# A minibinder against a Veillonella WapI family immunity protein

The target is a WapI family immunity protein from Veillonella, or possibly one domain of it.

Target sequence: MGVVEINLLGEYDRWYEYDVYIRGGSFAGKASFSITFDEYEVLLNTLEKMYKSLCGEAIISDSDTDDFVHITMLKYGHIKIESQLGRSWKDNWVKLSFESDQGLLRSIIQQFKSFSNNNTVN

Starting binder sequence: NLSSLSSEEKYVLRVIIKDIFDEEIEKLEAELAATTDPEEAAEIQAEIQALRLTSFLLRRKIKAQ

This is the structural model for those sequences.
């Protein structure tokens, strides 16, 4: 079962810094990413369009490294996750790939949306 | 002089800064996980956040050049 967890670490003058944790089977990795507010808005719009249209792709890029999470829509609402976490800057780094479905895509969208939300929602 | 660096050189410098700061943060996160005193935990968390902010500001300054 594939897992993608995205956790806000901080918000700094038009930037977000966040952790990306990804598990594919028995292997997992975690790395920090940063993104400008403008890039964040473009990313969310892209992900939303993928979810609604059931086609397309999105790349979650780190602003300062070559790390990424690449999400591709496949047939029947399945998705492909391909990721690189820590390659250019960690002693131990991972490249993880797995297939999932649009339910995970919706979860990823909601996790990113929470960066700007009031955290009092029940 | 930061303004004389190429885009590629600026990228490498940002990666080095991120590596150095994140390595120290990881050490502090390990200390935090082992700490049971709430006051010591709060001090370690504050140091982690200061390092994150410093790393971010340095990398932003380089990228803006």
């Amino acid at each position: 079962m594939g897992v993608v967890e995205i956790n806000l670490l901080g918000e700094y003058d038009r930037w977000y810094e966040y952790d990306v944790y990804i598990r594919g089977g028995s292997f997992a990795g975690k790395a920090s990413f940063s993104i400008t507010f403008d890039e964040y808005e473009v990313l969310l719009n892209t992900l939303e369009k993928m979810y609604k249209s059931l086609c397309g792709e999105a790349i979650i890029s780190d602003s300062d490294t070559d790390d990424f999470v690449h999400i591709t829509m496949l047939k029947y609402g399945h998705i492909k996750i391909e990721s690189q976490l820590g390659r250019s800057w960690k002693d131990n780094w991972v490249k993880l790939s797995f297939e999932s479905d649009q339910g995970l895509l919706r979860s990823i969208i909601q996790q990113f949306k929470s960066f700007s939300n009031n955290n009092t929602v029940n | 002089n930061l303004s004389s660096l190429s885009s590629e050189e600026k990228y490498v410098l940002r990666v080095i800064i991120k590596d150095i700061f994140d390595e120290e943060i990881e050490k502090l996160e390990a200390e935090l996980a082992a700490t049971t005193d709430p006051e010591e935990a709060a001090e370690i968390q504050a140091e982690i956040q200061a390092l994150r902010l410093t790393s971010f500001l340095l990398r932003r300054k380089i990228k803006a050049q």

None of these binders has been made or assayed, and all structures and outcomes are computed predictions.

## The first helix and the target's acidic loop

The binder mutation Tyr11Lys ranks far better than the starting design and becomes the incumbent. Tyr11, in the first helix, packs against target Thr65 and hydrogen-bonds to the backbone of target Asp66. Lysine instead forms a salt bridge with Asp66, and a positive charge plausibly suits this aspartate-rich loop better than a neutral ring. Nearby, binder Ile16 takes over from Val15 against target Trp89, and binder Asp19 gains a hydrogen bond to target Ser88.

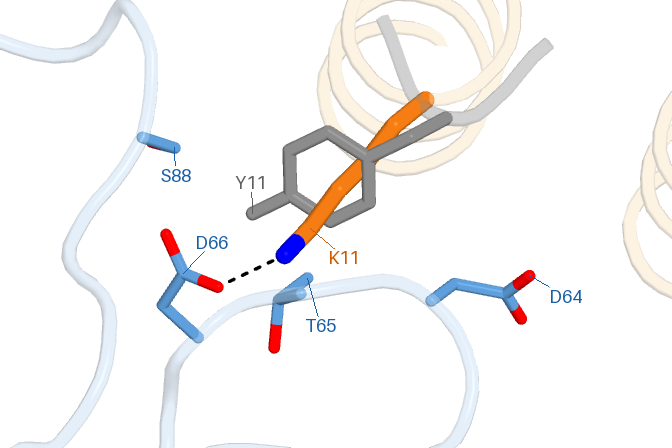
Tyr11Lys beside target Asp64, Thr65, Asp66 and Ser88, with the old side chain gray, the new one orange and target residues blue. Dashes in these pictures mark polar contacts in a single prediction; a bond that most other predictions lack is treated as absent in the text.

Thr35Ser leaves the ranking about the same, and the incumbent stays. Neither side chain at this binder loop position makes a lasting contact with the target.

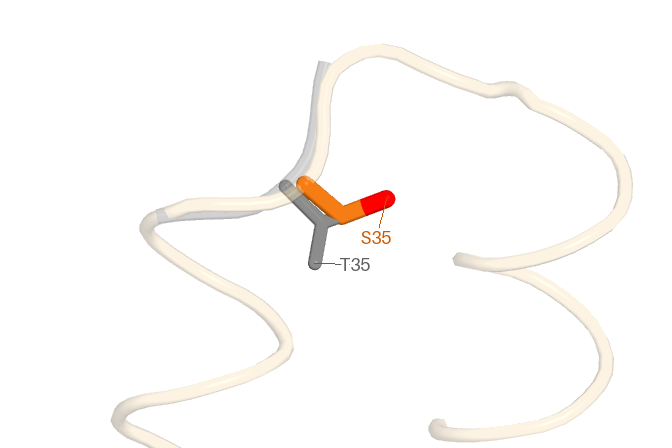
Thr35Ser, with no target residue near enough to draw.

Lys18Thr + Glu26Trp is strongly disfavored by the calculation and is dropped. In the incumbent, binder Lys18 forms a salt bridge with target Asp62, hydrogen-bonds to target Ser32 and its backbone, and packs against target Thr65. Binder Glu26 only grazes target Lys90. The mutant cannot be placed reliably on the target. Losing the lysine is the likelier cause, although this design does not separate the mutations.

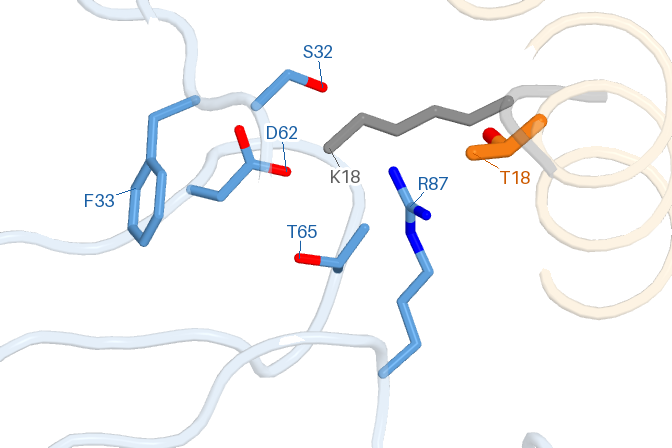
Lys18Thr near target Ser32, Asp62 and Thr65.

Val15His + Ile16Met is predicted to bind worse and is not kept. Binder Val15 rests against target Thr65 and Ser88. The larger histidine meets target Asp64, Thr65 and Trp89 and hydrogen-bonds to the Thr65 backbone, while Met16 gives up the isoleucine's packing on Trp89. Contacts shift elsewhere too, with binder Arg59 losing its salt bridge to target Glu17. The new contacts apparently do not repay the losses.

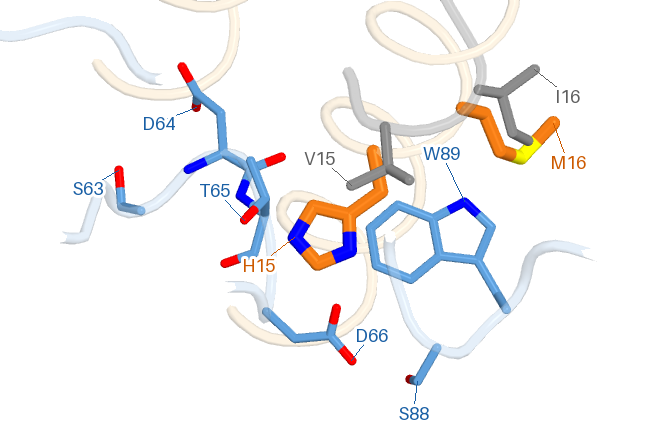
Val15His + Ile16Met near target Asp64, Thr65, Ser88 and Trp89.

## Around target Asp13, Ser32 and Lys90

The calculation favors Asp22Glu + Leu57His, which becomes the incumbent. Binder Leu57, in the second helix, has no stable partner, whereas histidine hydrogen-bonds to target Asp13. At binder position 22, aspartate skims target Ser32, and the longer glutamate also brushes target Lys90. Binder Lys18 loses its bond to the Ser32 side chain. A polar partner for Asp13 may explain the gain, but neither mutation is tried alone.

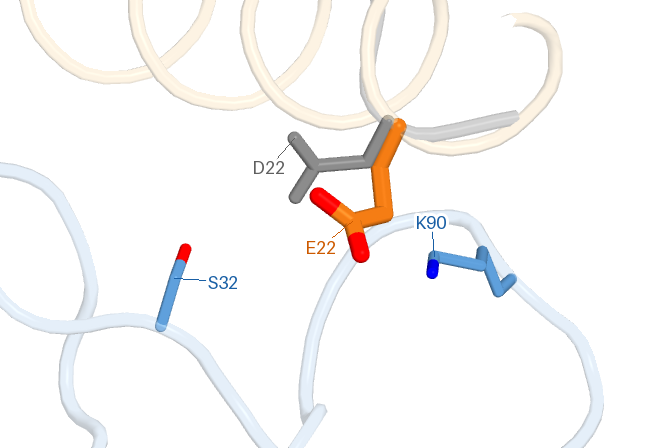
Asp22Glu beside target Ser32 and Lys90.

Ile16Tyr + Arg52Lys + His57Asn ranks far worse, so the incumbent stands. Each mutation gives something up: Tyr16 leaves target Trp89, Lys52 only grazes target Leu9 where arginine packed, and Asn57 lacks the hydrogen bond to target Asp13. Binder Asp19 also loses target Ser88 and Lys90. Binder Lys18 and Glu22 move onto Trp89, and Glu22 pairs with Lys90, seemingly without compensating.

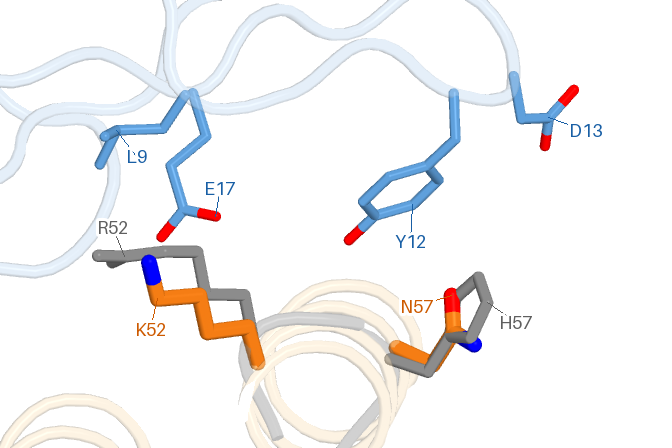
Arg52Lys + His57Asn near target Leu9, Tyr12 and Asp13.

Lys18Ser is predicted to bind far worse and is discarded. As with the earlier threonine design, no dependable binding arrangement emerges, and here the change at position 18 is enough by itself. A short, neutral hydroxyl side chain presumably cannot link target Ser32 and Asp62 as the long, charged lysine does.

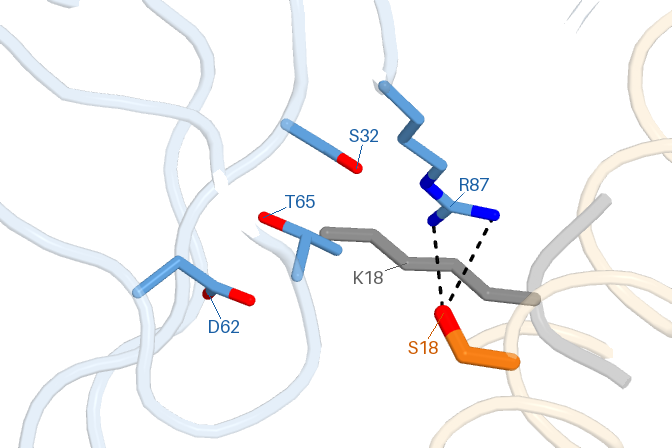
Lys18Ser near target Ser32, Asp62 and Thr65.

With Glu26Gln the ranking is essentially unchanged, and the incumbent remains. The neutral amide loses the salt bridge that binder Glu26 now makes with target Lys90, and binder Asp19 stops packing against that lysine. This ion pair appears dispensable, as salt bridges exposed to water often are.

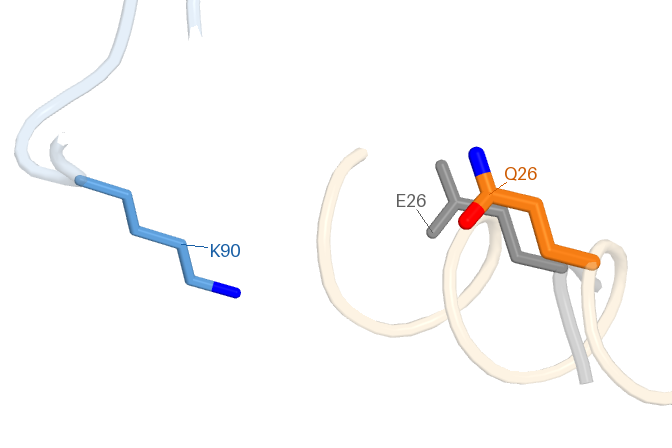
Glu26Gln beside target Lys90.

## The target's acidic loop and aromatic patch

Lys11Ile ranks worse and is set aside. The salt bridge to target Asp66 disappears, and isoleucine makes only glancing contact with target Asp64. A branched hydrocarbon has little to offer these carboxylates, which supports a role for charge at position 11.

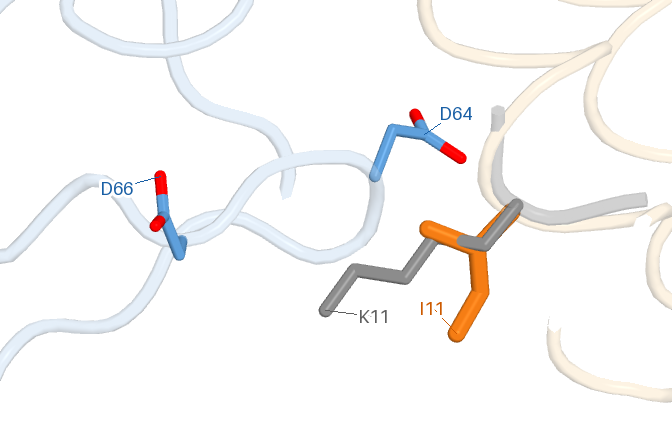
Lys11Ile near target Asp64 and Asp66.

Val15Ala + Ile17Val + Lys63Ala is predicted to bind better and takes over as incumbent. All three mutations shorten side chains. Ala15 trades packing on target Thr65 and Ser88 for light contact with target Asp64, Thr65 and Trp89, and position 17 remains outside the interface. Binder Ala63 lacks the lysine's hydrogen bond to the backbone of target Ser63, but binder Arg14 picks it up. Binder Lys11 adds packing on Asp64 and a bond to the Thr65 backbone, while binder Lys18 leaves Thr65. Less bulk may let the helix settle against the loop, though no single mutation can be credited.

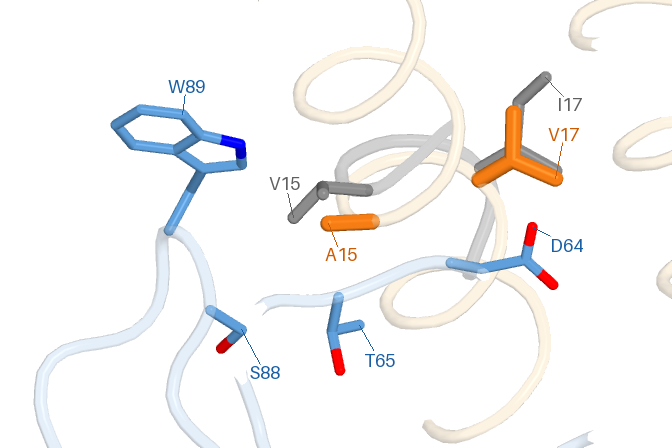
Val15Ala + Ile17Val near target Asp64, Thr65, Ser88 and Trp89.

The calculation strongly disfavors Asp19Ile + Glu22Asp + Phe56Tyr, and it is not carried forward. Ile19 packs against target Ser88, Trp89 and Lys90 but cannot make the aspartate's hydrogen bond to Ser88. Asp22 gains a hydrogen bond to target Ser32. Tyr56 keeps the phenylalanine's packing on target Tyr12 and Trp15 and bonds to the Tyr12 backbone, but leaves target Glu17. Binder Glu23 loses its salt bridge to Lys90. These mixed changes do not readily explain so large a fall.

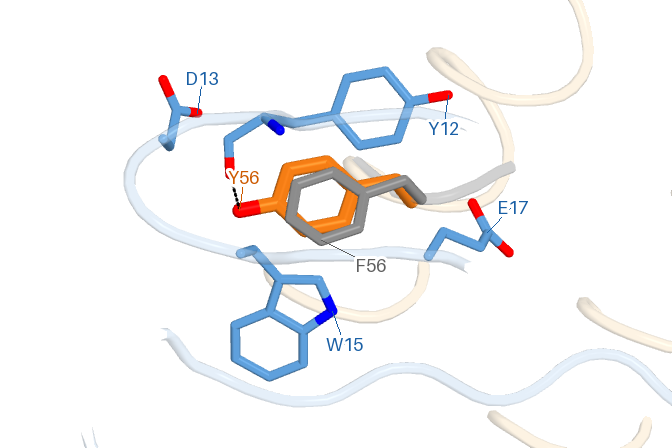
Phe56Tyr beside target Tyr12, Asp13, Trp15 and Glu17.

Lys11Tyr, a return to the starting residue, ranks worse, so lysine is retained. The ring packs along target Asp64, Thr65 and Asp66 and hydrogen-bonds to the backbone of the last two, but forms no salt bridge. With both tyrosine and isoleucine trailing lysine, charge seems to matter more here than contact area.

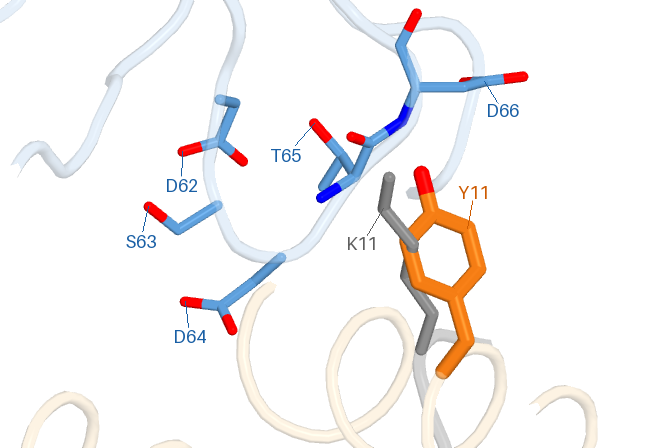
Lys11Tyr beside target Asp64, Thr65 and Asp66.

## The second helix and the binder's periphery

Ser4Ala is neither favored nor disfavored, and the incumbent holds. This binder loop position has no steady target partner with or without its hydroxyl.

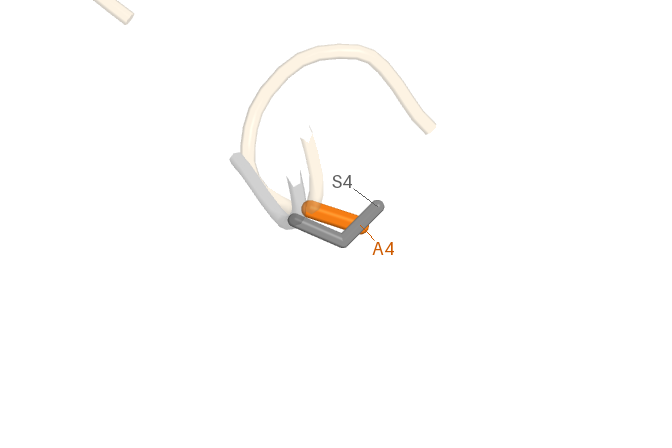
Ser4Ala, with no target residue within drawing range.

Arg52Lys, now on its own, is predicted to bind worse and is not adopted. The charge is conserved, but packing against target Leu9 dwindles to a light touch. Arginine's longer side chain and flat guanidinium group probably cover the leucine better. The salt bridge between binder Glu23 and target Lys90 also lapses.

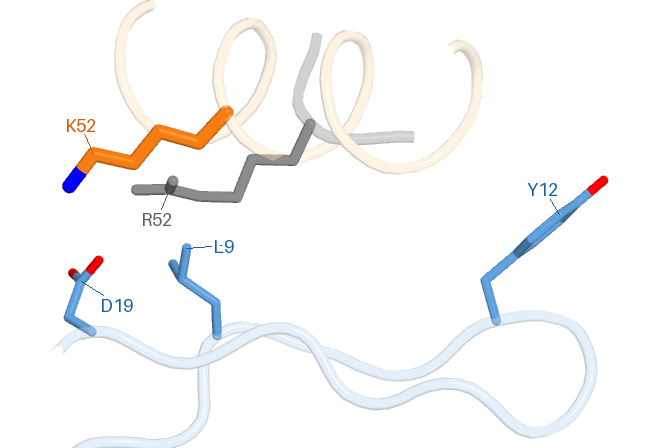
Arg52Lys near target Leu9 and Tyr12.

Tried on the present incumbent, Thr35Ser again ranks about the same and is not kept. The position still lies away from the target. Binder Glu23 loses target Lys90 here too, so that loss is a poor explanation for other designs ranking worse.

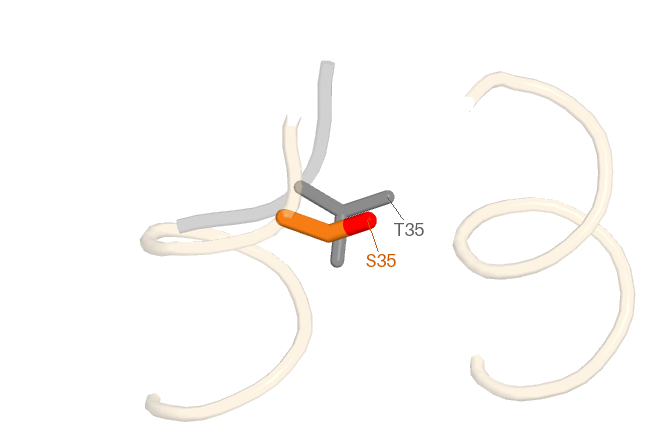
Thr35Ser, with no target residue close enough to show.

Glu8Asp + Leu53Lys is predicted to bind about as well as the incumbent, which stays. Binder position 8 has no lasting contact either way. Lys53 packs on target Tyr12 as leucine does, presumably through its hydrocarbon stem.

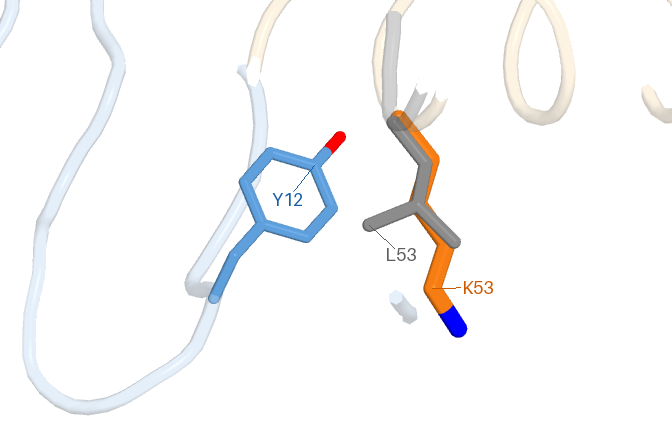
Leu53Lys beside target Tyr12.

Leu53Ala also ranks level with the incumbent and does not replace it. Even a methyl group keeps contact with target Tyr12, suggesting that this site asks little of side-chain size.

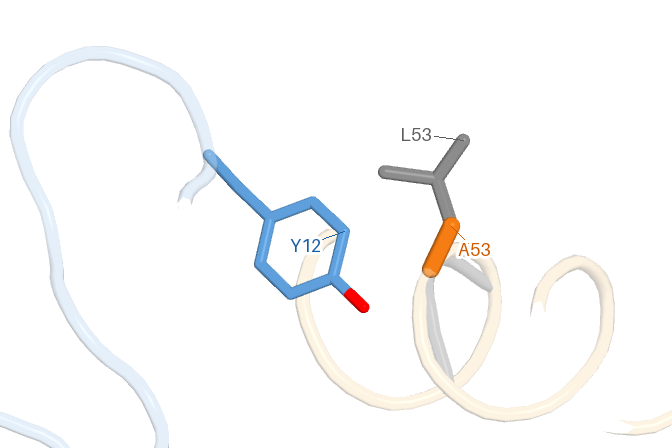
Leu53Ala beside target Tyr12.

## The binder's charged and aromatic side chains

Lys11His + Arg14Asn + Phe56Val ranks far worse and is abandoned. The calculation finds no convincing placement on the target. The mutations remove binder Lys11 and Arg14, which pair with target Asp66 and Asp64 respectively, along with the ring that packs on target Tyr12, Trp15 and Glu17. Weakening both helices together probably leaves too little to fix the orientation, but the individual costs are unknown.

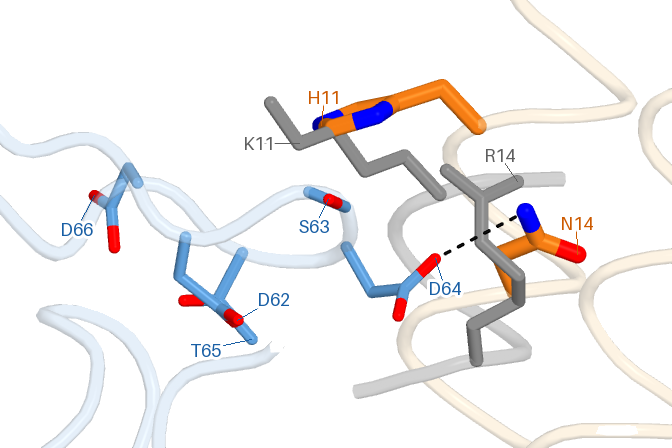
Lys11His + Arg14Asn near the target loop from Asp62 to Asp66.

Gln49Met + Arg60Gln is disfavored by the calculation, leaving the incumbent in place. Binder position 49 only brushes target Leu9 and Tyr12 with either side chain. Gln60 keeps the arginine's packing on target Trp15 but loses its salt bridge to target Asp64, and binder Phe56 slips off target Glu17. The missing charge is the likeliest cause, though it is not isolated.

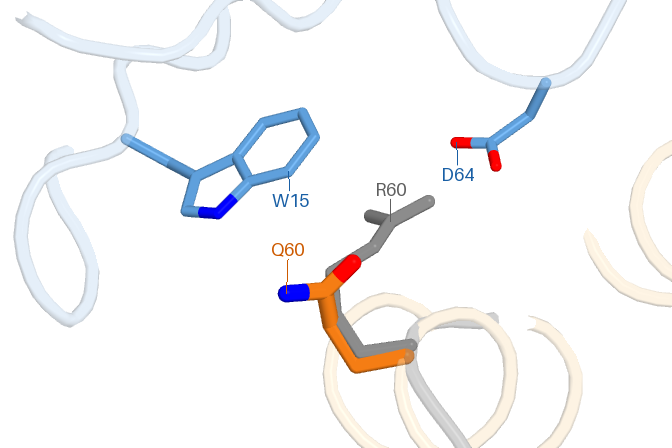
Arg60Gln beside target Trp15 and Asp64.

## The interface as a whole

The best design carries Tyr11Lys + Val15Ala + Ile17Val + Asp22Glu + Leu57His + Lys63Ala. It ranks far better than the start, and its interface is predicted with confidence.

Final binder sequence: NLSSLSSEEKKVLRAIVKDIFEEEIEKLEAELAATTDPEEAAEIQAEIQALRLTSFHLRRKIAAQ

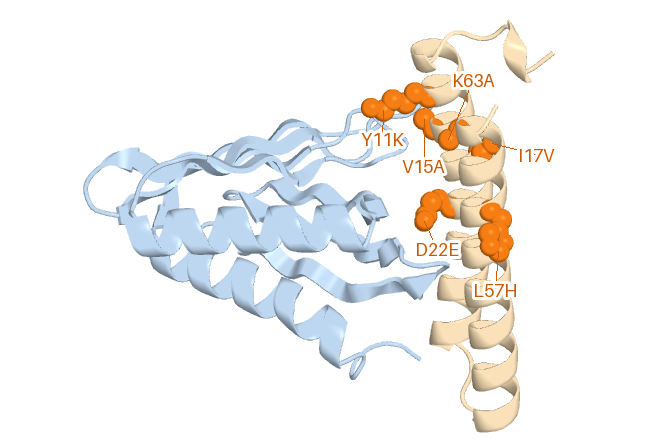
The final complex, with the target pale blue, the binder pale orange and side chains that differ from the start as orange spheres.

Above all, the predictions favor long, positive side chains facing the target's acidic loop. Single mutations support binder Lys18, between target Ser32 and Asp62, and binder Lys11, at target Asp66. Binder Arg14, Arg59 and Arg60 gather around target Asp64, though their individual worth is not established.

Packing completes the interface, with binder Arg52 preferred to lysine on target Leu9, binder Phe56 on target Tyr12 and Trp15, and binder Ile16 on target Trp89. Binder Asp19 supplies a hydrogen bond to target Ser88. A small residue at binder position 15 and histidine at 57 are favored only as parts of combined mutations, and the histidine's bond to target Asp13 is not a steady feature of the final model.

Binder positions 4, 8, 26, 35 and 53 tolerate the changes tried, and ion pairs with target Lys90 appear optional. The predictions argue against short, neutral side chains at binder position 18, and against trading the charge at position 11 for hydrophobic or aromatic bulk.